# Substitutions in a minibinder against a YgiT-type zinc finger protein

The target was a bacterial YgiT-type zinc finger domain-containing protein.

Target sequence: MSDPCPFCGHQQMDSKQVEYIHRSGEQLMVVTEVPCLECEFCGERYFEAKVLKRIEADFEAIQSGARKPVKTIQAPVEAYSSL

Starting minibinder: GHFHAMLPLTIKSDGSYTLTVKDEDGTVTLSDDVKREIVSILKERSESETLIKFTFTDDNGDTYTAYAPRQESHSDLRFIIYLEKID

This is the structural model for those sequences.
């Protein structure tokens, strides 16, 4: 029997693959198709620790130049006060 | 690596917090001082990081690596903190 949702207590989780945006300061890394469990009731998402460790390690490897990303994108940055 | 414990954490807007230790063996012991340190780190770094990795030493002298993903579905600041003991 799986553990209930640690925040709302519901016991039904959906297995999904989602987009995960890893952010550290001004650096972003988009990771697609990340497996998670999503609480069917409250929508909280839970990632296995091994998944999180892999994402963090990949981010550090890209930052150090030990690995190149699959691709890159450009994202405009806007201040609301300038709109 | 096997995770030693899981700590659900909620930090409310008034600064109060609830930190739960899910460790059936009871091997992780967190003093109020260590808990406040963890909360301070996560509160400060959550504005710029979605997965916060840090180390701390508990009152028994055991050192842990913590992995704390920000949970995003609620207005309170929430984390599930995974602890891995450092040899």
């Amino acid at each position: 029997m799986s553990d209930p949702c640690p925040f709302c207590g519901h016991q039904q989780m959906d297995s999904k693959q989602v987009e995960y945006i890893h952010r550290s300061g001004e650096q972003l890394m988009v990771v697609t198709e990340v497996p998670c469990l999503e609480c069917e009731f409250c929508g909280e998402r839970y990632f296995e620790a091994k998944v999180l460790k892999r994402i963090e390690a990949d981010f550090e490897a890209i930052q150090s130049g030990a690995r190149k990303p699959v691709k890159t994108i450009q994202a405009p940055v806007e201040a609301y006060s300038s709109l | 690596g096997h995770f030693h414990a899981m700590l659900p954490l909620t930090i409310k807007s008034d600064g109060s917090y609830t930190l739960t230790v899910k460790d059936e063996d009871g091997t992780v012991t967190l003093s109020d001082d260590v808990k406040r340190e963890i909360v301070s780190i996560l509160k400060e770094r959550s504005e710029s990081e979605t997965l916060i990795k840090f180390t701390f030493t508990d009152d028994n002298g055991d050192t842990y690596t913590a992995y704390a993903p920000r949970q995003e579905s609620h207005s309170d600041l929430r984390f599930i903190i995974y602890l891995e003991k450092i040899d």

Every structure and outcome described here was predicted by computation rather than measured.

## Round 1: Q71L

Leucine replaced the binder's loop residue Gln71, which lay against target Phe7 and hydrogen-bonded to Glu44 and the Arg45 backbone. The ranking was essentially unchanged, and the starting design was retained. Leu71 touched target Phe7, Glu44 and Tyr46, so added packing may have offset the lost hydrogen bonds.

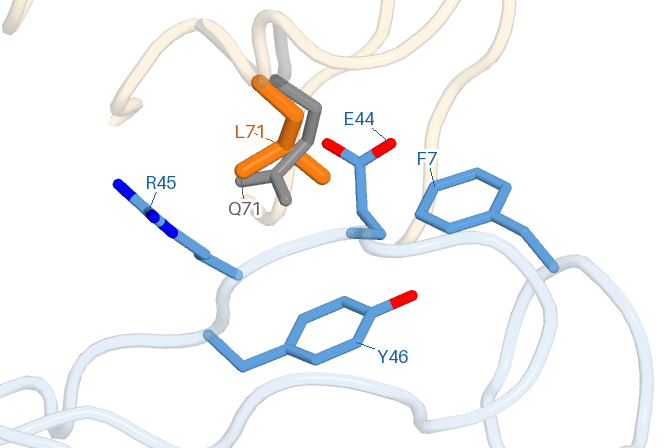
Q71L beside target Phe7, Glu44, Arg45 and Tyr46, with the old side chain gray, the new one orange and target residues blue. These views use one predicted model apiece and draw its polar contacts as dashes; only those that persist from model to model count as bonds in the text.

## Round 2: T50N

Thr50, in a binder loop, hydrogen-bonded to the target backbone at Ile21 and Arg23. Asparagine here came out ahead in the prediction and was carried forward. It kept those bonds and also packed against target His22 and Arg23, while binder Ser48 gained a hydrogen bond to Arg23 and binder Glu49 met target Ser24. The loop probably fitted this target strand more closely.

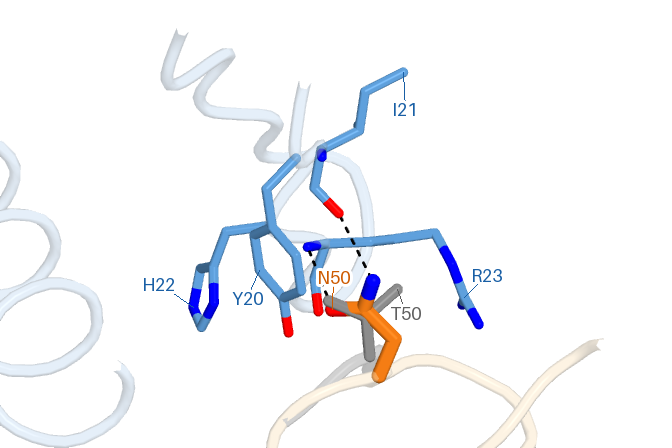
T50N with target Tyr20, Ile21, His22 and Arg23.

## Round 3: Q71N

Binder Gln71, now touching target Tyr46 as well as its earlier partners, was shortened to asparagine. Predicted binding was much weaker, and glutamine stayed. Asn71 still bonded to target Glu44 but lost Phe7, Tyr46 and the Arg45 backbone, apparently lacking the reach to engage them.

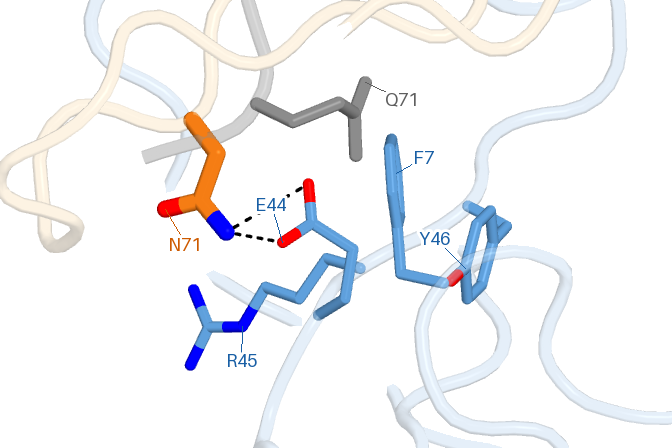
Q71N with target Phe7, Glu44, Arg45 and Tyr46.

## Round 4: Q71L

With Asn50 present, leucine again replaced binder Gln71, which contacted target Phe7, Glu44, Arg45 and Tyr46. This variant ranked higher and became the best design so far. Leu71 rested on Phe7, Glu44 and Tyr46, and a nonpolar side chain plausibly suited the aromatic rings. These were the same contacts as in round 1, however, and did not explain why the benefit appeared only alongside T50N.

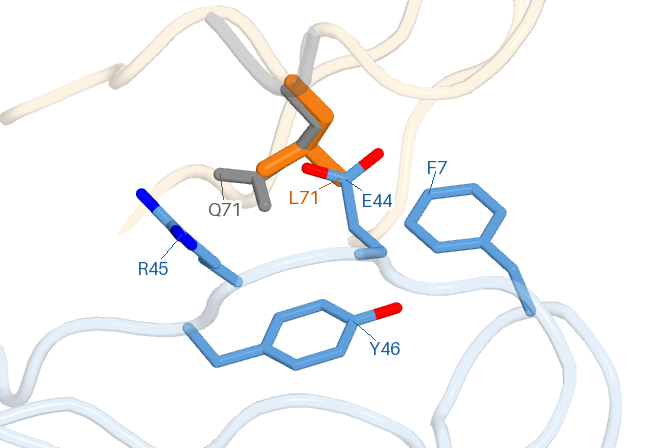
Q71L with target Phe7, Glu44, Arg45 and Tyr46.

## Round 5: K53D

Lys53, on the binder's third strand, formed a salt bridge with Glu56 on a target helix. Changing it to aspartate brought a large predicted loss, so lysine remained. Asp53 set a negative charge beside Glu56, probably turning attraction into repulsion, and binder Tyr67 also lost contact with that glutamate.

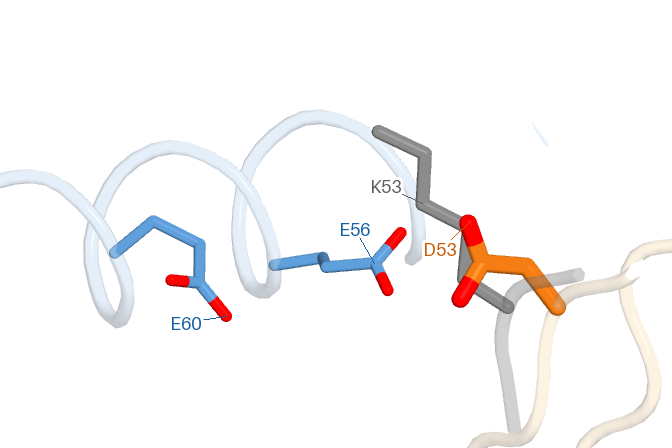
K53D with target Glu56 and Glu60.

## Round 6: F79L

Leucine replaced Phe79, a residue of the binder's fifth strand that only grazed target Phe7. The variant ranked far lower and was dropped. The binder could no longer be placed reliably on the target. So slight a contact did not account for this, though Phe79 may have supported the binder's own fold.

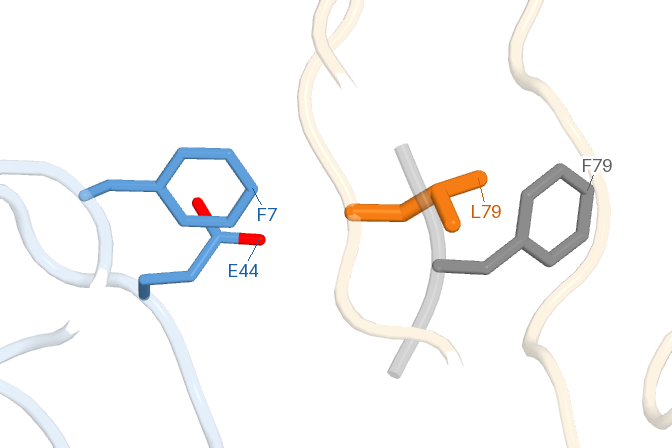
F79L with target Phe7 and Glu44.

## Round 7: S73H

The binder's loop residue Ser73, bonded to target Glu44 through both backbone and side chain, became histidine. The prediction put the designs about level, and serine was kept. His73 retained the backbone bond and touched target Gly43, perhaps compensating for the missing side-chain bond.

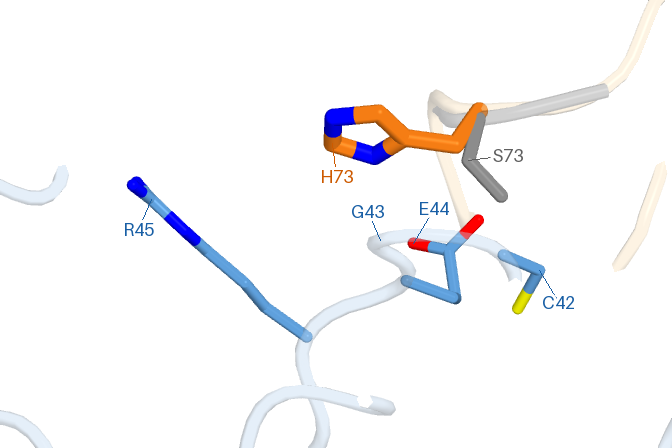
S73H with target Cys42, Gly43, Glu44 and Arg45.

## Round 8: E49V

Valine was tried in place of Glu49, a binder loop residue resting on target Ser24. It came out far behind in the prediction and was discarded. No dependable arrangement of the complex emerged, leaving the cause uncertain; a β-branched residue may have distorted the loop carrying Asn50.

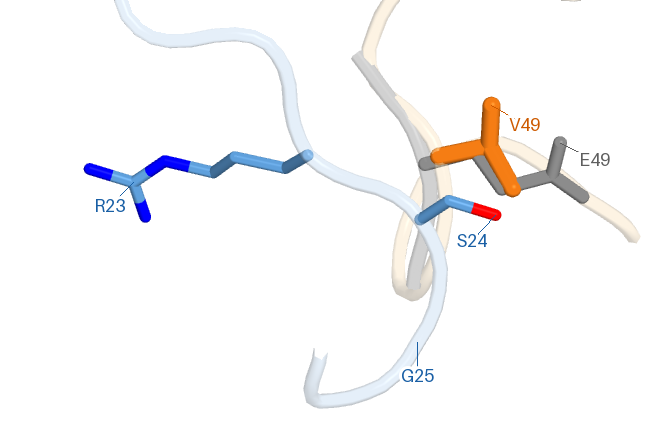
E49V with target Arg23, Ser24 and Gly25.

## Round 9: S48Y

Ser48, in the binder's helix, made backbone hydrogen bonds with target Arg23 and Gly25. Tyrosine at this position was inferior by the score and was not adopted. Only the Gly25 bond survived, suggesting that the bulky ring hindered the approach to Arg23.

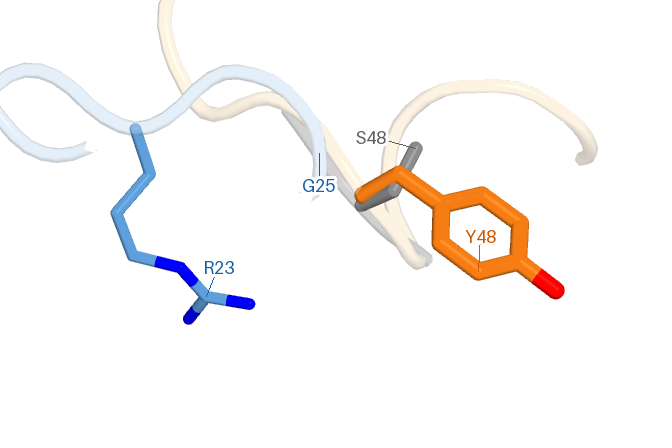
S48Y with target Arg23 and Gly25.

## Round 10: N50K

Binder Asn50, which bonded to the target backbone at Ile21 and Arg23 and lay against His22, was exchanged for lysine. The predicted loss was large, and asparagine stayed. The model found no convincing binding position. Lysine probably could not reproduce the short amide's hydrogen bonds, and it brought positive charge near target Arg23.

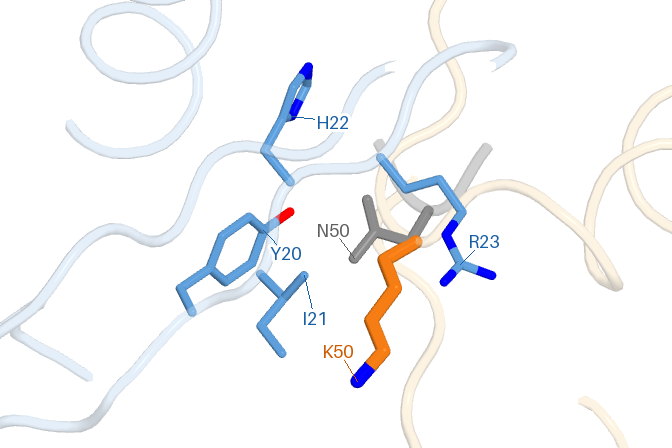
N50K with target Tyr20, Ile21, His22 and Arg23.

## Round 11: Y82M

On the binder's fifth strand, Tyr82 hydrogen-bonded to the backbone of target Phe47 and touched Ala49 and Leu52. With methionine in its place, predicted binding was weaker, so tyrosine was retained. Met82 reached only Ala49, which suggested that both the hydroxyl and the ring had been useful.

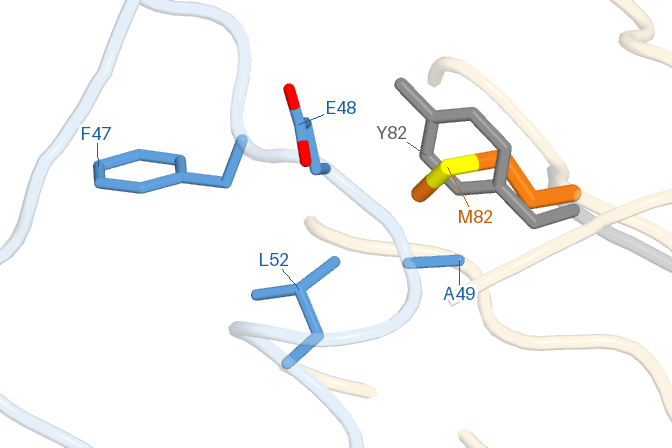
Y82M with target Phe47, Glu48, Ala49 and Leu52.

## Round 12: L51Y

Leu51, on the binder's third strand, sat against target His22 and Leu52 and was enlarged to tyrosine. The design ranked far lower and was set aside. Tyr51 kept both partners and added target Glu56, but binder Glu49, Tyr67 and Glu72 lost contacts. The ring may have wedged other parts of the interface apart.

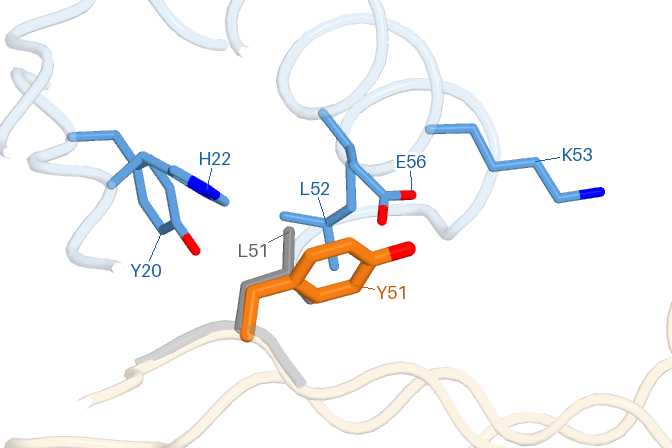
L51Y with target His22, Leu52 and Glu56.

## Round 13: R78I

Isoleucine replaced Arg78, which leaned on target Phe7 from the binder's fifth strand. It came out behind in the prediction, and arginine remained. Ile78 still touched Phe7, and binder His74 now did too, but binder Pro8 and Ile80 no longer did. The branched side chain seemingly rearranged the packing around that ring.

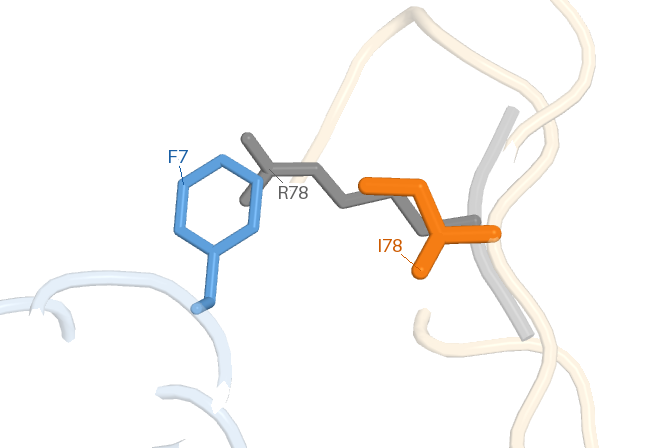
R78I with target Phe7.

## Round 14: Y67E

Tyr67, on the binder's fourth strand, lay across the target's Lys53 and Glu56. A glutamate there was far inferior by the score and was rejected. The ring's packing disappeared and the new carboxylate sat near Glu56, making repulsion a likely cause, as in round 5.

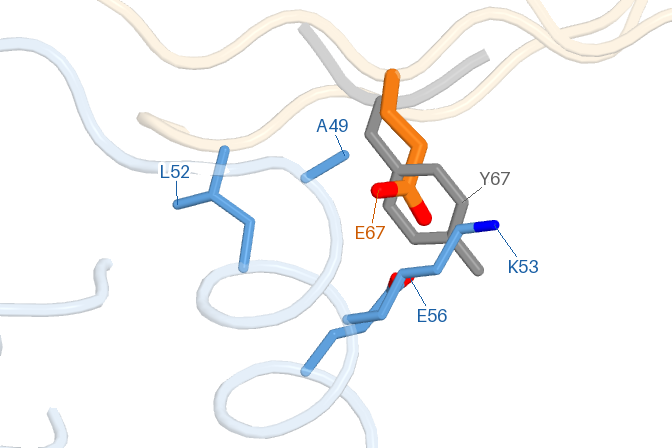
Y67E with target Ala49, Leu52, Lys53 and Glu56.

## Round 15: H74Y

The binder's loop residue His74, in marginal contact with target Glu44, became tyrosine. Predicted binding weakened sharply, so histidine was kept. Tyr74 found no consistent partner, and neighbouring Ser73 lost its hydrogen bonds to Glu44, pointing to an indirect effect on loop shape.

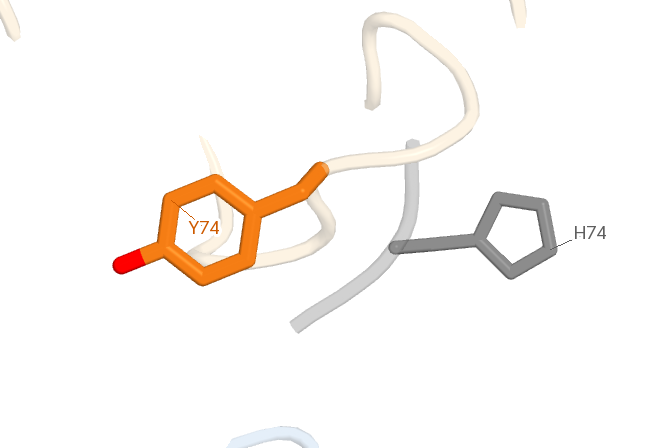
H74Y, with the earlier binder superimposed on the new pose and no target residue near enough to show.

## Round 16: P69Q

Pro69, on the binder's fourth strand, touched target Leu52 and was changed to glutamine. The result was a predicted gain, making this the best design so far. Gln69 kept Leu52, packed against target Phe47 and hydrogen-bonded to the backbone of Arg45 and Phe47. Binder Leu51 also reached target Ile55 and Glu56. The amide probably helped by satisfying backbone groups that proline's side chain could not.

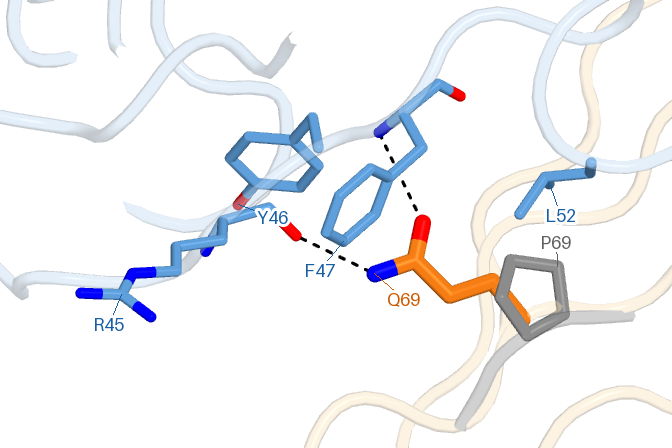
P69Q with target Arg45, Tyr46, Phe47 and Leu52.

## Round 17: I80F

Phenylalanine replaced Ile80, which nestled against target Pro6, Phe7 and Tyr46 from the binder's fifth strand. The variant ranked lower and was abandoned. Phe80 lost Phe7, and binder Gln69 lost its bond to target Arg45 and its packing against Phe47. The site was probably too tight for the ring.

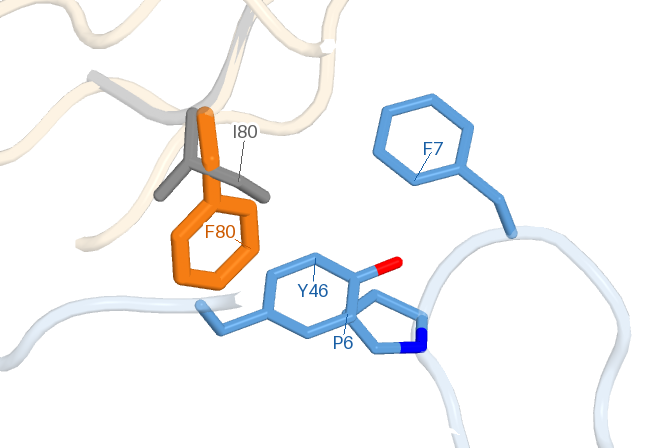
I80F with target Pro6, Phe7 and Tyr46.

## Round 18: K53A

Binder Lys53, the salt-bridge partner of target Glu56, was trimmed to alanine. This was inferior by the score, and lysine stayed. Ala53 still touched Glu56 but could not pair with its charge. Together with round 5, this suggested that removing the positive charge was costly and reversing it more so.

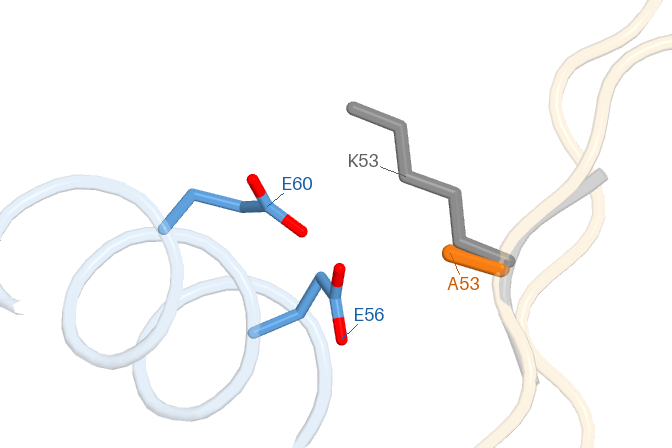
K53A with target Glu56 and Glu60.

## Round 19: Y17F

Tyr17, on the binder's second strand, had no persistent contact with the target and was changed to phenylalanine. The ranking hardly moved, and the substitution was not kept. Phe17 likewise stayed clear of the target, so the hydroxyl presumably mattered little.

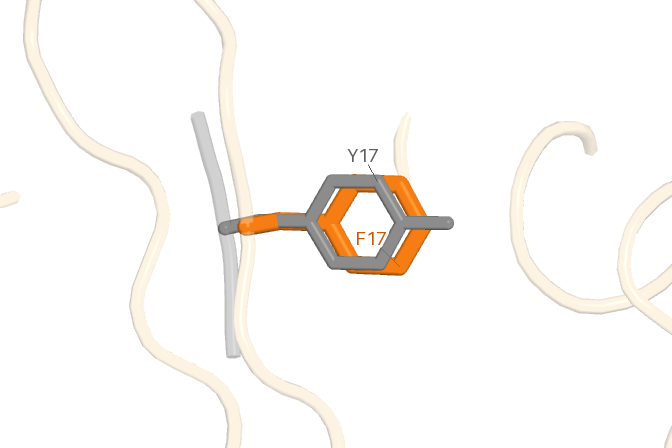
Y17F, with no target residue within drawing range.

## The final design: T50N+P69Q+Q71L

The best design overall carried T50N+P69Q+Q71L. It ranked far higher than the starting design, and its interface was predicted with confidence.

Final sequence: GHFHAMLPLTIKSDGSYTLTVKDEDGTVTLSDDVKREIVSILKERSESENLIKFTFTDDNGDTYTAYAQRLESHSDLRFIIYLEKID

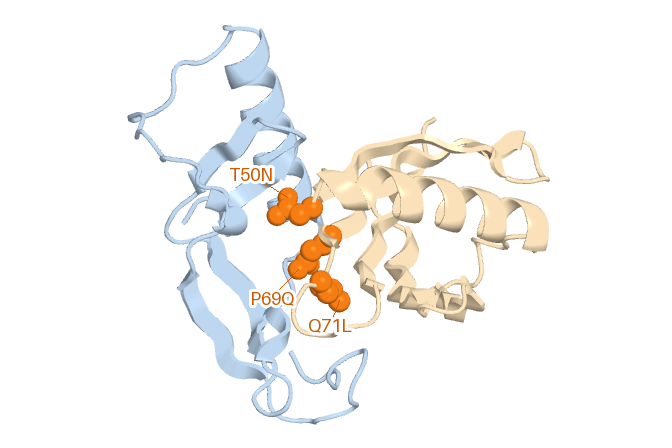
The final complex, with the target pale blue, the binder pale orange and the side chains of T50N+P69Q+Q71L as orange spheres.

## What the predictions favored

The predictions favored amide side chains that hydrogen-bonded to exposed target backbone: binder Asn50 at target Ile21 and Arg23, and binder Gln69 at target Arg45 and Phe47, joined at Phe47 by binder Tyr82. Nonpolar surfaces were best served by medium-sized aliphatic residues, with binder Leu71 and Ile80 over target Phe7 and Tyr46, and binder Leu51 against target His22 and Leu52. Target Glu56 was best matched by a positive charge at binder position 53 and tyrosine at position 67.

The changes to avoid were acidic residues near target Glu56, aromatic bulk at binder positions 48, 51 and 80, and lysine at position 50. Binder Glu49, His74, Arg78 and Phe79 were also preferred to the replacements tried, so sparse contact with the target did not make a position safe to change.